The nanobody covered an arginine-rich surface of TsaE, a tRNA threonylcarbamoyladenosine biosynthesis protein from Spirochaeta thermophila, where helices lay beside an exposed β-strand.

Target sequence: MGRRIASRITAPVVVALYAPLGGGKTTLMRGLARGWGYDGPVTSPSYTIVTVYEGEVPIYHIDAYRIASEEDLIYLGLEDILYGDGIAVIEWAEKVKTLLPERHVSITIEVVDASRRKITVKEEGR

Starting nanobody: EVQLAESGGGLVEPGGSLRLSCAASGRTDAIYSMGWGRQAPGKQRELVATIYNDGALEYVDSVKGRFTISRDNAKNTVYLQMNSLKPEDTAVYYCNAITIESENEWIDSWGQGTQVTVSS

A model of the two together, with the target as the first chain:
Amino acid sequence: MGRRIASRITAPVVVALYAPLGGGKTTLMRGLARGWGYDGPVTSPSYTIVTVYEGEVPIYHIDAYRIASEEDLIYLGLEDILYGDGIAVIEWAEKVKTLLPERHVSITIEVVDASRRKITVKEEGR
Amino acid sequence: EVQLAESGGGLVEPGGSLRLSCAASGRTDAIYSMGWGRQAPGKQRELVATIYNDGALEYVDSVKGRFTISRDNAKNTVYLQMNSLKPEDTAVYYCNAITIESENEWIDSWGQGTQVTVSS
Repeated sequence: MGRRIASRITAPVVVALYAPLGGGKTTLMRGLARGWGYDGPVTSPSYTIVTVYEGEVPIYHIDAYRIASEEDLIYLGLEDILYGDGIAVIEWAEKVKTLLPERHVSITIEVVDASRRKITVKEEGR
Repeated sequence: EVQLAESGGGLVEPGGSLRLSCAASGRTDAIYSMGWGRQAPGKQRELVATIYNDGALEYVDSVKGRFTISRDNAKNTVYLQMNSLKPEDTAVYYCNAITIESENEWIDSWGQGTQVTVSS
């Protein structure tokens, strides 16, 4: 699934990922990264806000859950990442809504029931 | 939507073999991929093997060379041949299907699961 979604998305891009806890975010991120040319490990880092995967272009995996203030964004250089030449994938994007570029891609994972999840891909801002 | 029915789980000695089956019904024309995940006690579910509608295969490293996924397109059924089973393969095995509902909407569906126990 993630590889097919990735084929529709070209750098530079910001991808906002909206999903509940345990909703399959890591599995989706692994597929996306593979679709962008990265075959290495993809995990949820315990203490890192930004992880970089070296695909065909840099893939910045950002966990916004740990962002406490706008000052954190400056120290992490997130403006350069969000407006740079690579791909930025942001988990917990609702915490940084005001910082997202007007044009970006949103991916939403919804739990339909115990056995099914719905994945929706939408281009934001046109 | 797609309904998934697993069978073939059971108790087996280490080194033994099992073959799991999963029959898909309902909106089978929308299937993009089918596969298997597993969940061991106290662990999160992990994808184990996937077969895509173009015939491409994927396996998690821990089962490569031991497990083989295959499909009978006429029956909308996927199989998981599990050889050289180890105690760490003990888990509930779930059938999985990804369906494309529209260009922008996809459904990730799971079956009810079948228990595989590799005896010590």

Residues are numbered sequentially along each chain, without an antibody numbering scheme. All structures and outcomes here were computed, and none was tested by experiment.

At the start, the binder's CDR3 loop ran along the target strand. Its Asn104, Phe-sized pocket neighbour aside, is best followed with the rest of that stretch: binder Asn104, Trp106, Asp108 and framework Trp110 made backbone hydrogen bonds with target Val121, Ile119, Arg117 and Ser115, respectively. CDR1 and CDR2 met arginines on the helices. Each trial edited the best design so far.

## Trial 1: positions 58 and 108

With aspartate in place of Glu58 and leucine in place of Asp108, the design ranked worse. Glu58 in CDR2 had formed salt bridges with target Arg3 and Arg34, while Asp108 had paired with the strand. The variant could not be placed reliably on the target, leaving its contacts unknown, and both edits were dropped.

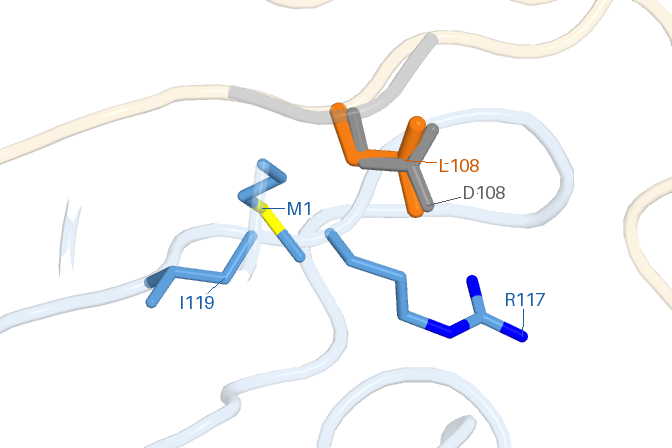
Leucine in place of Asp108 near target Met1, Arg117 and Ile119, with the old side chain gray, the new one orange and target residues blue. Here and below, any dashes link polar atoms that lie close in one sampled model; only those that persist from model to model count as bonds in the text.

## Trial 2: position 107

Glutamate in place of Ile107 in CDR3 was a predicted loss. Isoleucine had rested against target Arg116 and Lys118, and no dependable arrangement emerged for glutamate. Although an acid might seem to suit these basic neighbours, their long hydrocarbon stems may have favored a nonpolar partner.

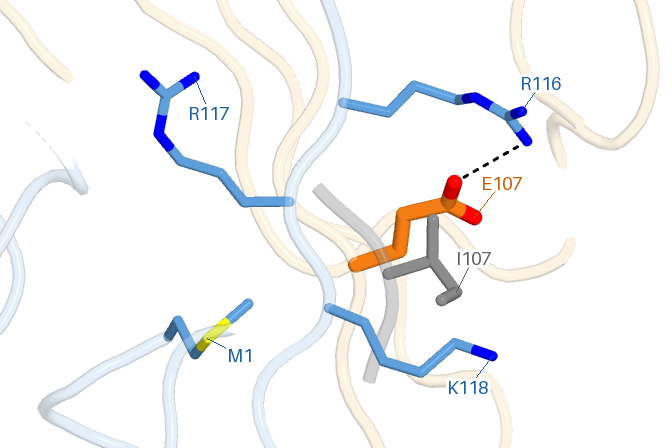
Glutamate in place of Ile107, with target Met1, Arg116, Arg117 and Lys118.

## Trial 3: position 108

Leucine in place of Asp108, now alone, was predicted to be deleterious. Aspartate had bonded to target Arg117 through its backbone, which leucine could also offer. The new complex was too uncertain to explain the loss, and the starting design remained the best so far.

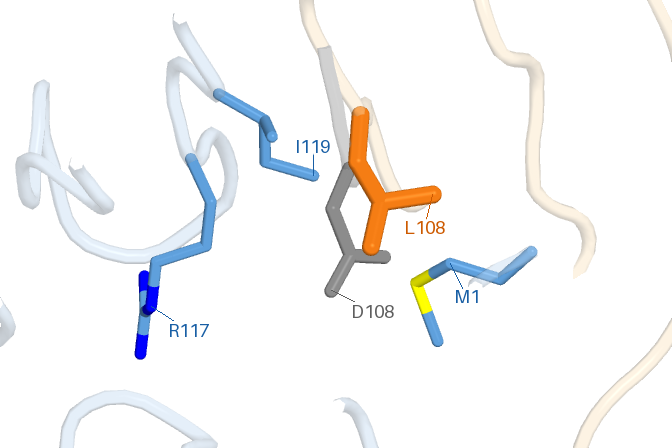
Leucine in place of Asp108, with target Met1, Arg117 and Ile119.

## Trial 4: position 106

Phenylalanine in place of Trp106 gave a design predicted to bind more tightly, and the edit was kept. Like tryptophan, it lay against target Met1, Arg4 and Ile5 and held the backbone bond to Ile119. The partners were unchanged, so the cause was unclear; the smaller ring may have fitted more easily between helix and strand.

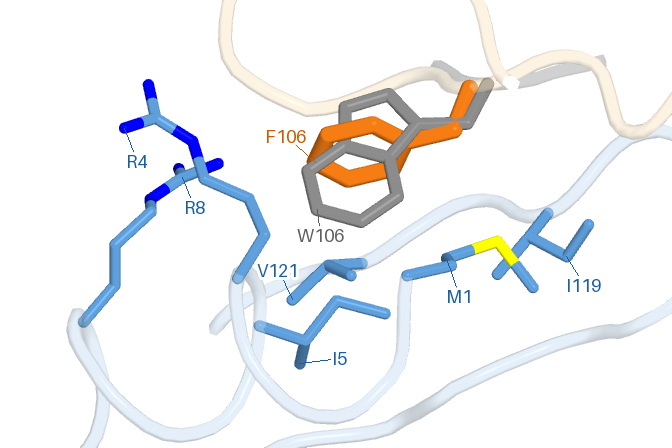
Phenylalanine in place of Trp106, among target Met1, Arg4, Ile5 and Ile119.

## Trial 5: position 58

Aspartate in place of Glu58 was predicted to be neutral and was not kept. The shorter acid retained the packing and salt bridge with target Arg34 but lost the bridge to Arg3, suggesting that this second bridge added little here.

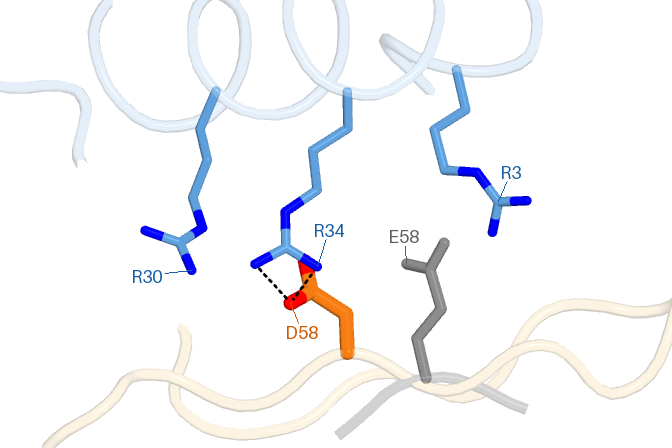
Aspartate in place of Glu58, with target Arg3, Arg30 and Arg34.

## Trial 6: position 108

Serine in place of Asp108 left the ranking about the same. The backbone bond to target Arg117 survived, and the negative charge appeared dispensable in this design. Aspartate stayed.

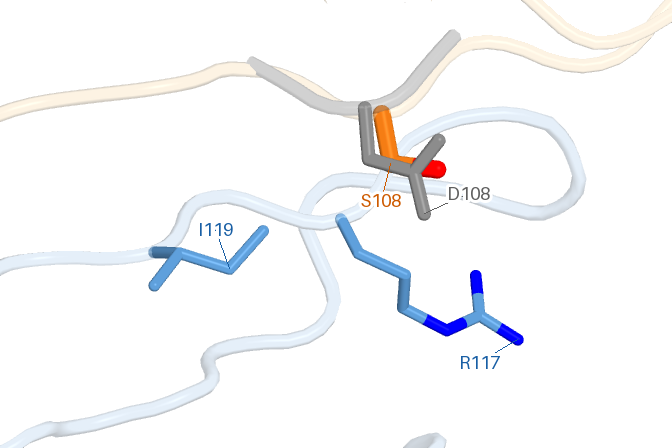
Serine in place of Asp108, beside target Arg117 and Ile119.

## Trial 7: positions 32 and 108

Aspartate in place of Tyr32, together with leucine in place of Asp108, brought no clear predicted change. In CDR1, Asp32 preserved tyrosine's contact with target Arg4 and added a salt bridge to it, while Leu108 kept the backbone bond to target Arg117. A gain at one site might have offset a loss at the other, but the trial could not separate them. Neither edit was carried forward.

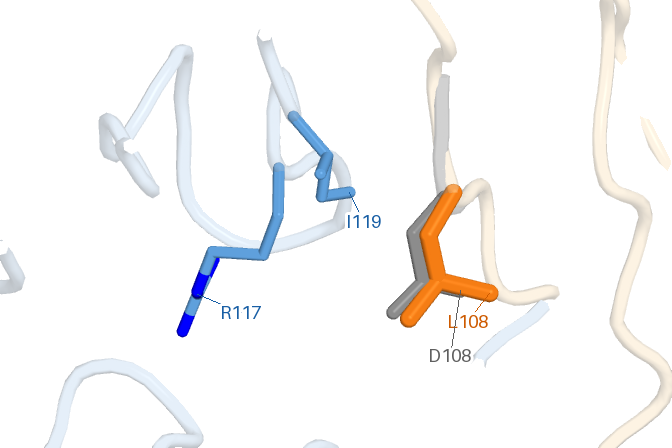
Leucine in place of Asp108, beside target Arg117 and Ile119.

## Trial 8: positions 32 and 107

The design with phenylalanine in place of Tyr32 and valine in place of Ile107 was predicted to bind more weakly. Phe32 still touched target Arg4, and Val107 still met target Arg116 and Lys118, though binder Glu58 no longer packed against target Arg34. Removing a hydroxyl or trimming nonpolar surface could each have contributed, and both edits were discarded.

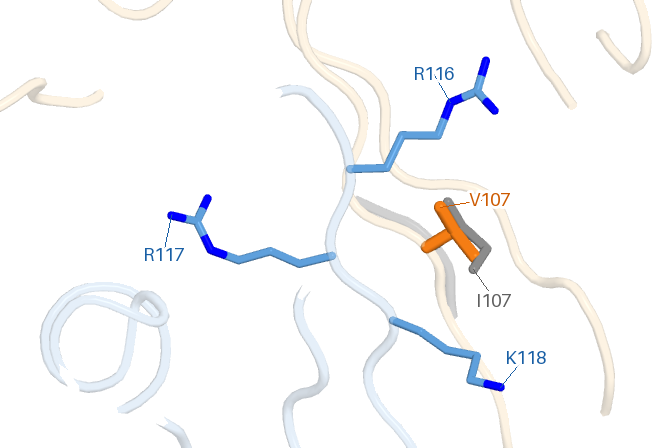
Valine in place of Ile107, with target Arg116, Arg117 and Lys118.

## Trial 9: positions 100 and 107

Histidine in place of Ile100 and alanine in place of Ile107 produced a large predicted loss. These CDR3 isoleucines had covered target Arg4 and the Arg116 and Lys118 pair, respectively. The variant had no trustworthy position on the target. Giving up two nonpolar contacts at once was a plausible cause, although neither edit could be blamed alone.

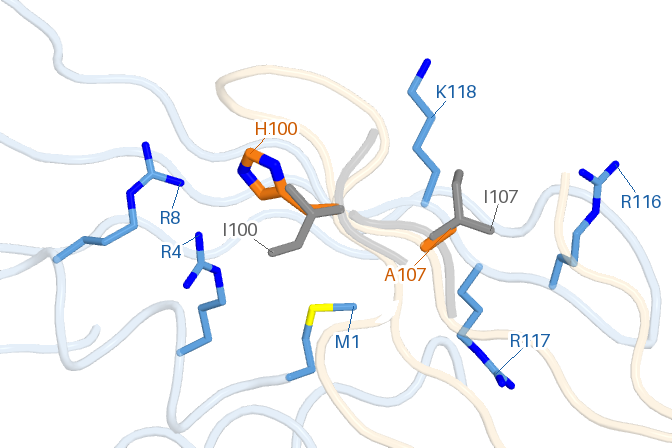
Histidine in place of Ile100 and alanine in place of Ile107, with target Arg4, Arg116 and Lys118.

## Trial 10: positions 32 and 52

With aspartate in place of Tyr32 and glutamate in place of Tyr52, the design ranked better and became the best so far. The tyrosines had leaned on target Arg4 and Arg3, respectively, and the acids formed salt bridges with those same residues. Binder Glu58 lost its packing against target Arg34. Matching the helix's positive charge probably helped, but the credit belonged to the pair.

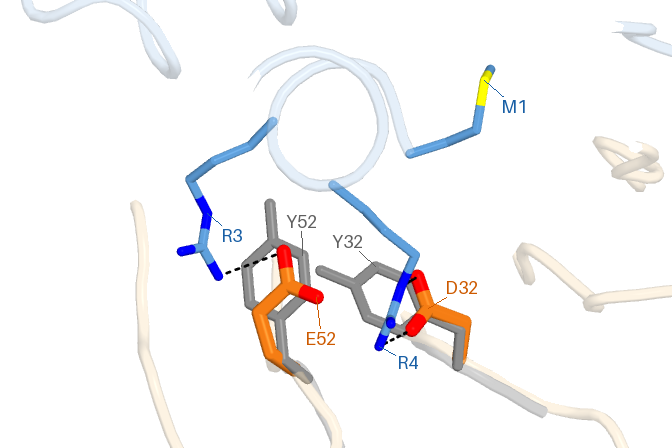
Aspartate in place of Tyr32 and glutamate in place of Tyr52, with target Met1, Arg3 and Arg4.

## Trial 11: positions 52 and 106

Arginine in place of Glu52, combined with leucine in place of Phe106, was predicted to be deleterious. Arg52 in CDR2 gave up the bridge to target Arg3 and brought positive charge near Arg4. Leu106 kept target Met1, Ile5 and the strand bond but lost Arg4. Elsewhere, binder Asn104 lost its hydrogen bond to target Arg8, and binder Asp108 gained contact with target Met1. Repulsion and reduced packing were both possible causes.

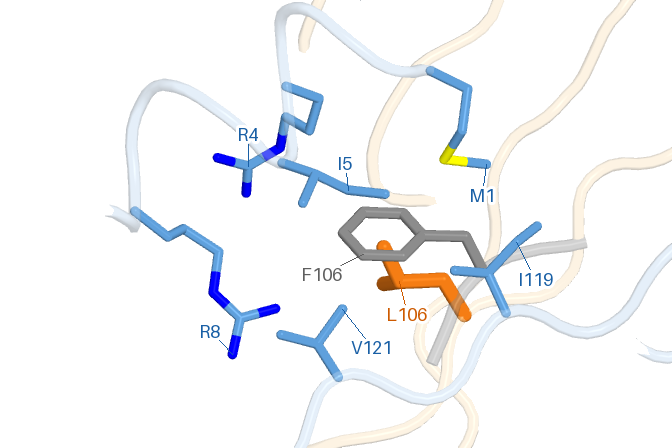
Leucine in place of Phe106, among target Met1, Arg4, Ile5 and Ile119.

## Trial 12: position 52

Histidine in place of Glu52 ranked about level, so glutamate stayed. Histidine replaced the salt bridge to target Arg3 with a hydrogen bond and packing, which apparently compensated, even though binder Asn104 lost its packing against target Val121.

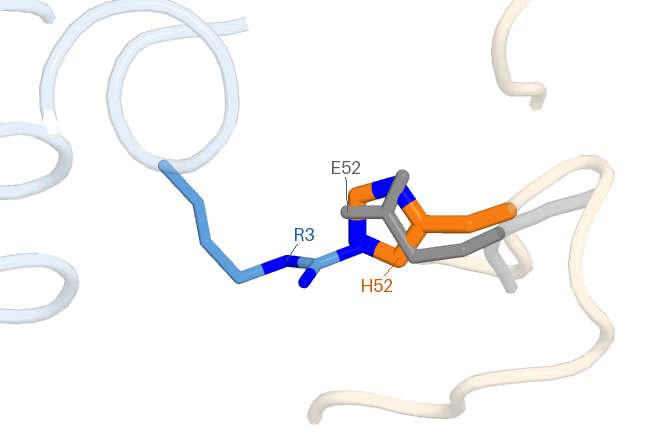
Histidine in place of Glu52, beside target Arg3.

## Trial 13: position 104

Tyrosine in place of Asn104 was a predicted loss. It retained both the backbone bond and the packing with target Val121, but lacked asparagine's hydrogen bond to target Arg8. The small amide probably mattered because it tied CDR3 to the helix.

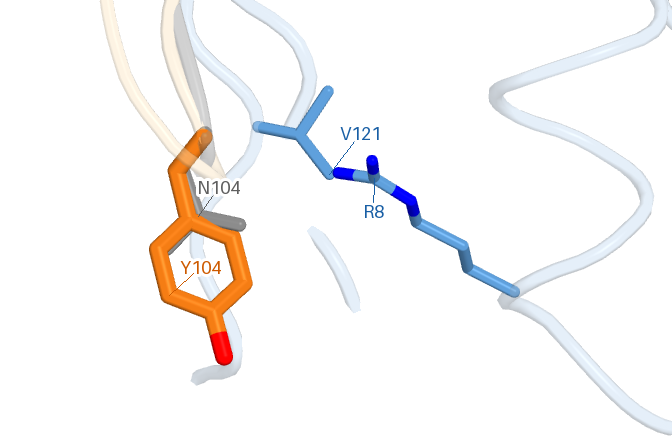
Tyrosine in place of Asn104, with target Arg8 and Val121.

## Trial 14: positions 52 and 104

Glutamine in place of Glu52 and isoleucine in place of Asn104 gave a design that ranked worse. Gln52 lost the bridge to target Arg3 and only grazed Arg4. Ile104 kept the strand bond and spread over target Thr120, Val121 and Lys122, but made no bond to Arg8, while binder Phe106 lost contact with target Ile5. The broader packing seemingly did not repay these losses.

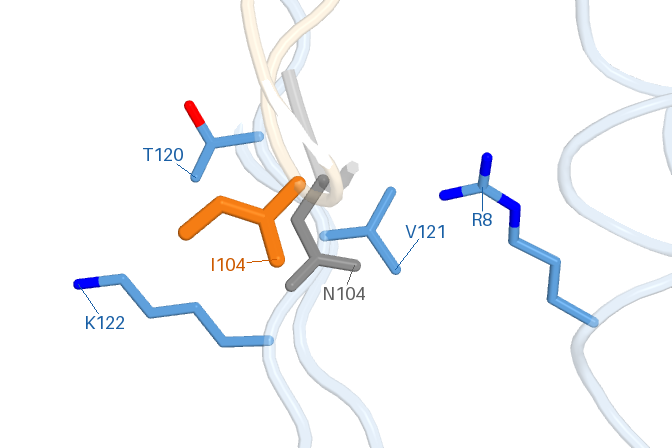
Isoleucine in place of Asn104, with target Arg8, Thr120, Val121 and Lys122.

## Trial 15: positions 58 and 98

Aspartate in place of Glu58, with valine in place of Ile98, was predicted to be beneficial, and both edits were kept. Glu58 had by then no stable partner, whereas Asp58 bridged to target Arg30 and Arg34. Val98 in CDR3 kept isoleucine's contact with target Met1, and binder Asp32 gained a hydrogen bond to the Met1 backbone. Since Asp58 alone had been neutral in trial 5, the gain may have depended on Val98 or on the acids adopted in between.

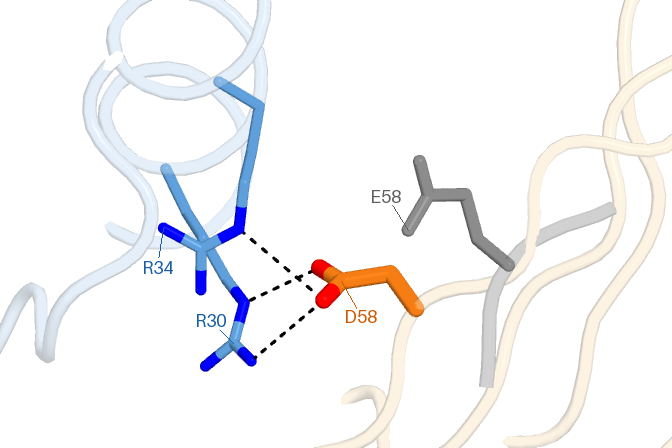
Aspartate in place of Glu58, with target Arg30 and Arg34.

## Trial 16: position 32

With proline in place of Asp32, the nanobody was predicted to bind more weakly. Proline still touched target Arg4 but, lacking both a charge and a backbone NH, made neither the salt bridge nor the bond to target Met1. The bridge from binder Glu52 to target Arg3 also disappeared, and aspartate was retained.

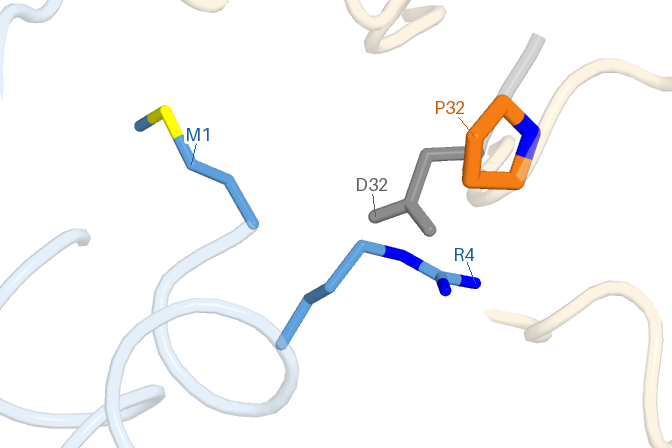
Proline in place of Asp32, with target Met1 and Arg4.

## The design and its interface

The best design overall came from trial 15 and ranked far better than the start, with a confidently predicted interface. It carried Asp32, Glu52, Asp58, Val98 and Phe106.

Final nanobody: EVQLAESGGGLVEPGGSLRLSCAASGRTDAIDSMGWGRQAPGKQRELVATIENDGALDYVDSVKGRFTISRDNAKNTVYLQMNSLKPEDTAVYYCNAVTIESENEFIDSWGQGTQVTVSS

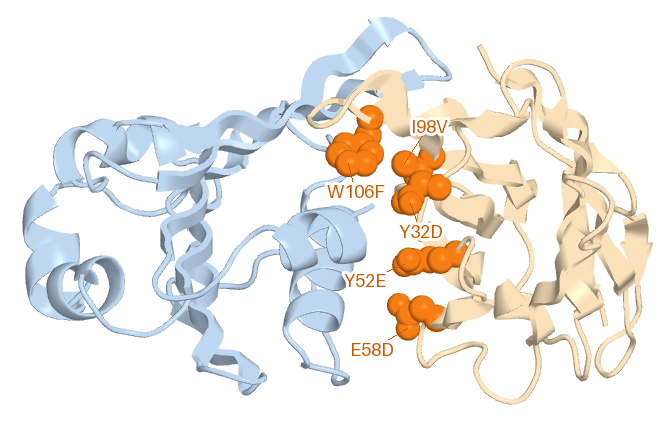
The final complex, with the target pale blue, the binder pale orange and side chains that differ from the start as orange spheres.

The predictions favored a binder whose backbone paired with the target strand at positions 104, 106, 108 and 110. Along that stretch they preferred asparagine at 104 to reach target Arg8, phenylalanine over tryptophan at 106, and isoleucine at 107 against target Arg116 and Lys118. Aspartate or serine served at 108, and nonpolar residues at 98 and 100 covered target Met1 and Arg4.

Facing the helical arginines, they favored acids at binder positions 32, 52 and 58, although histidine did about as well at 52. They argued against proline at 32, tyrosine at 104, glutamate at 107 and, at least in the starting design, leucine at 108. Combined edits also suggested avoiding positive charge at 52 and smaller side chains at 107.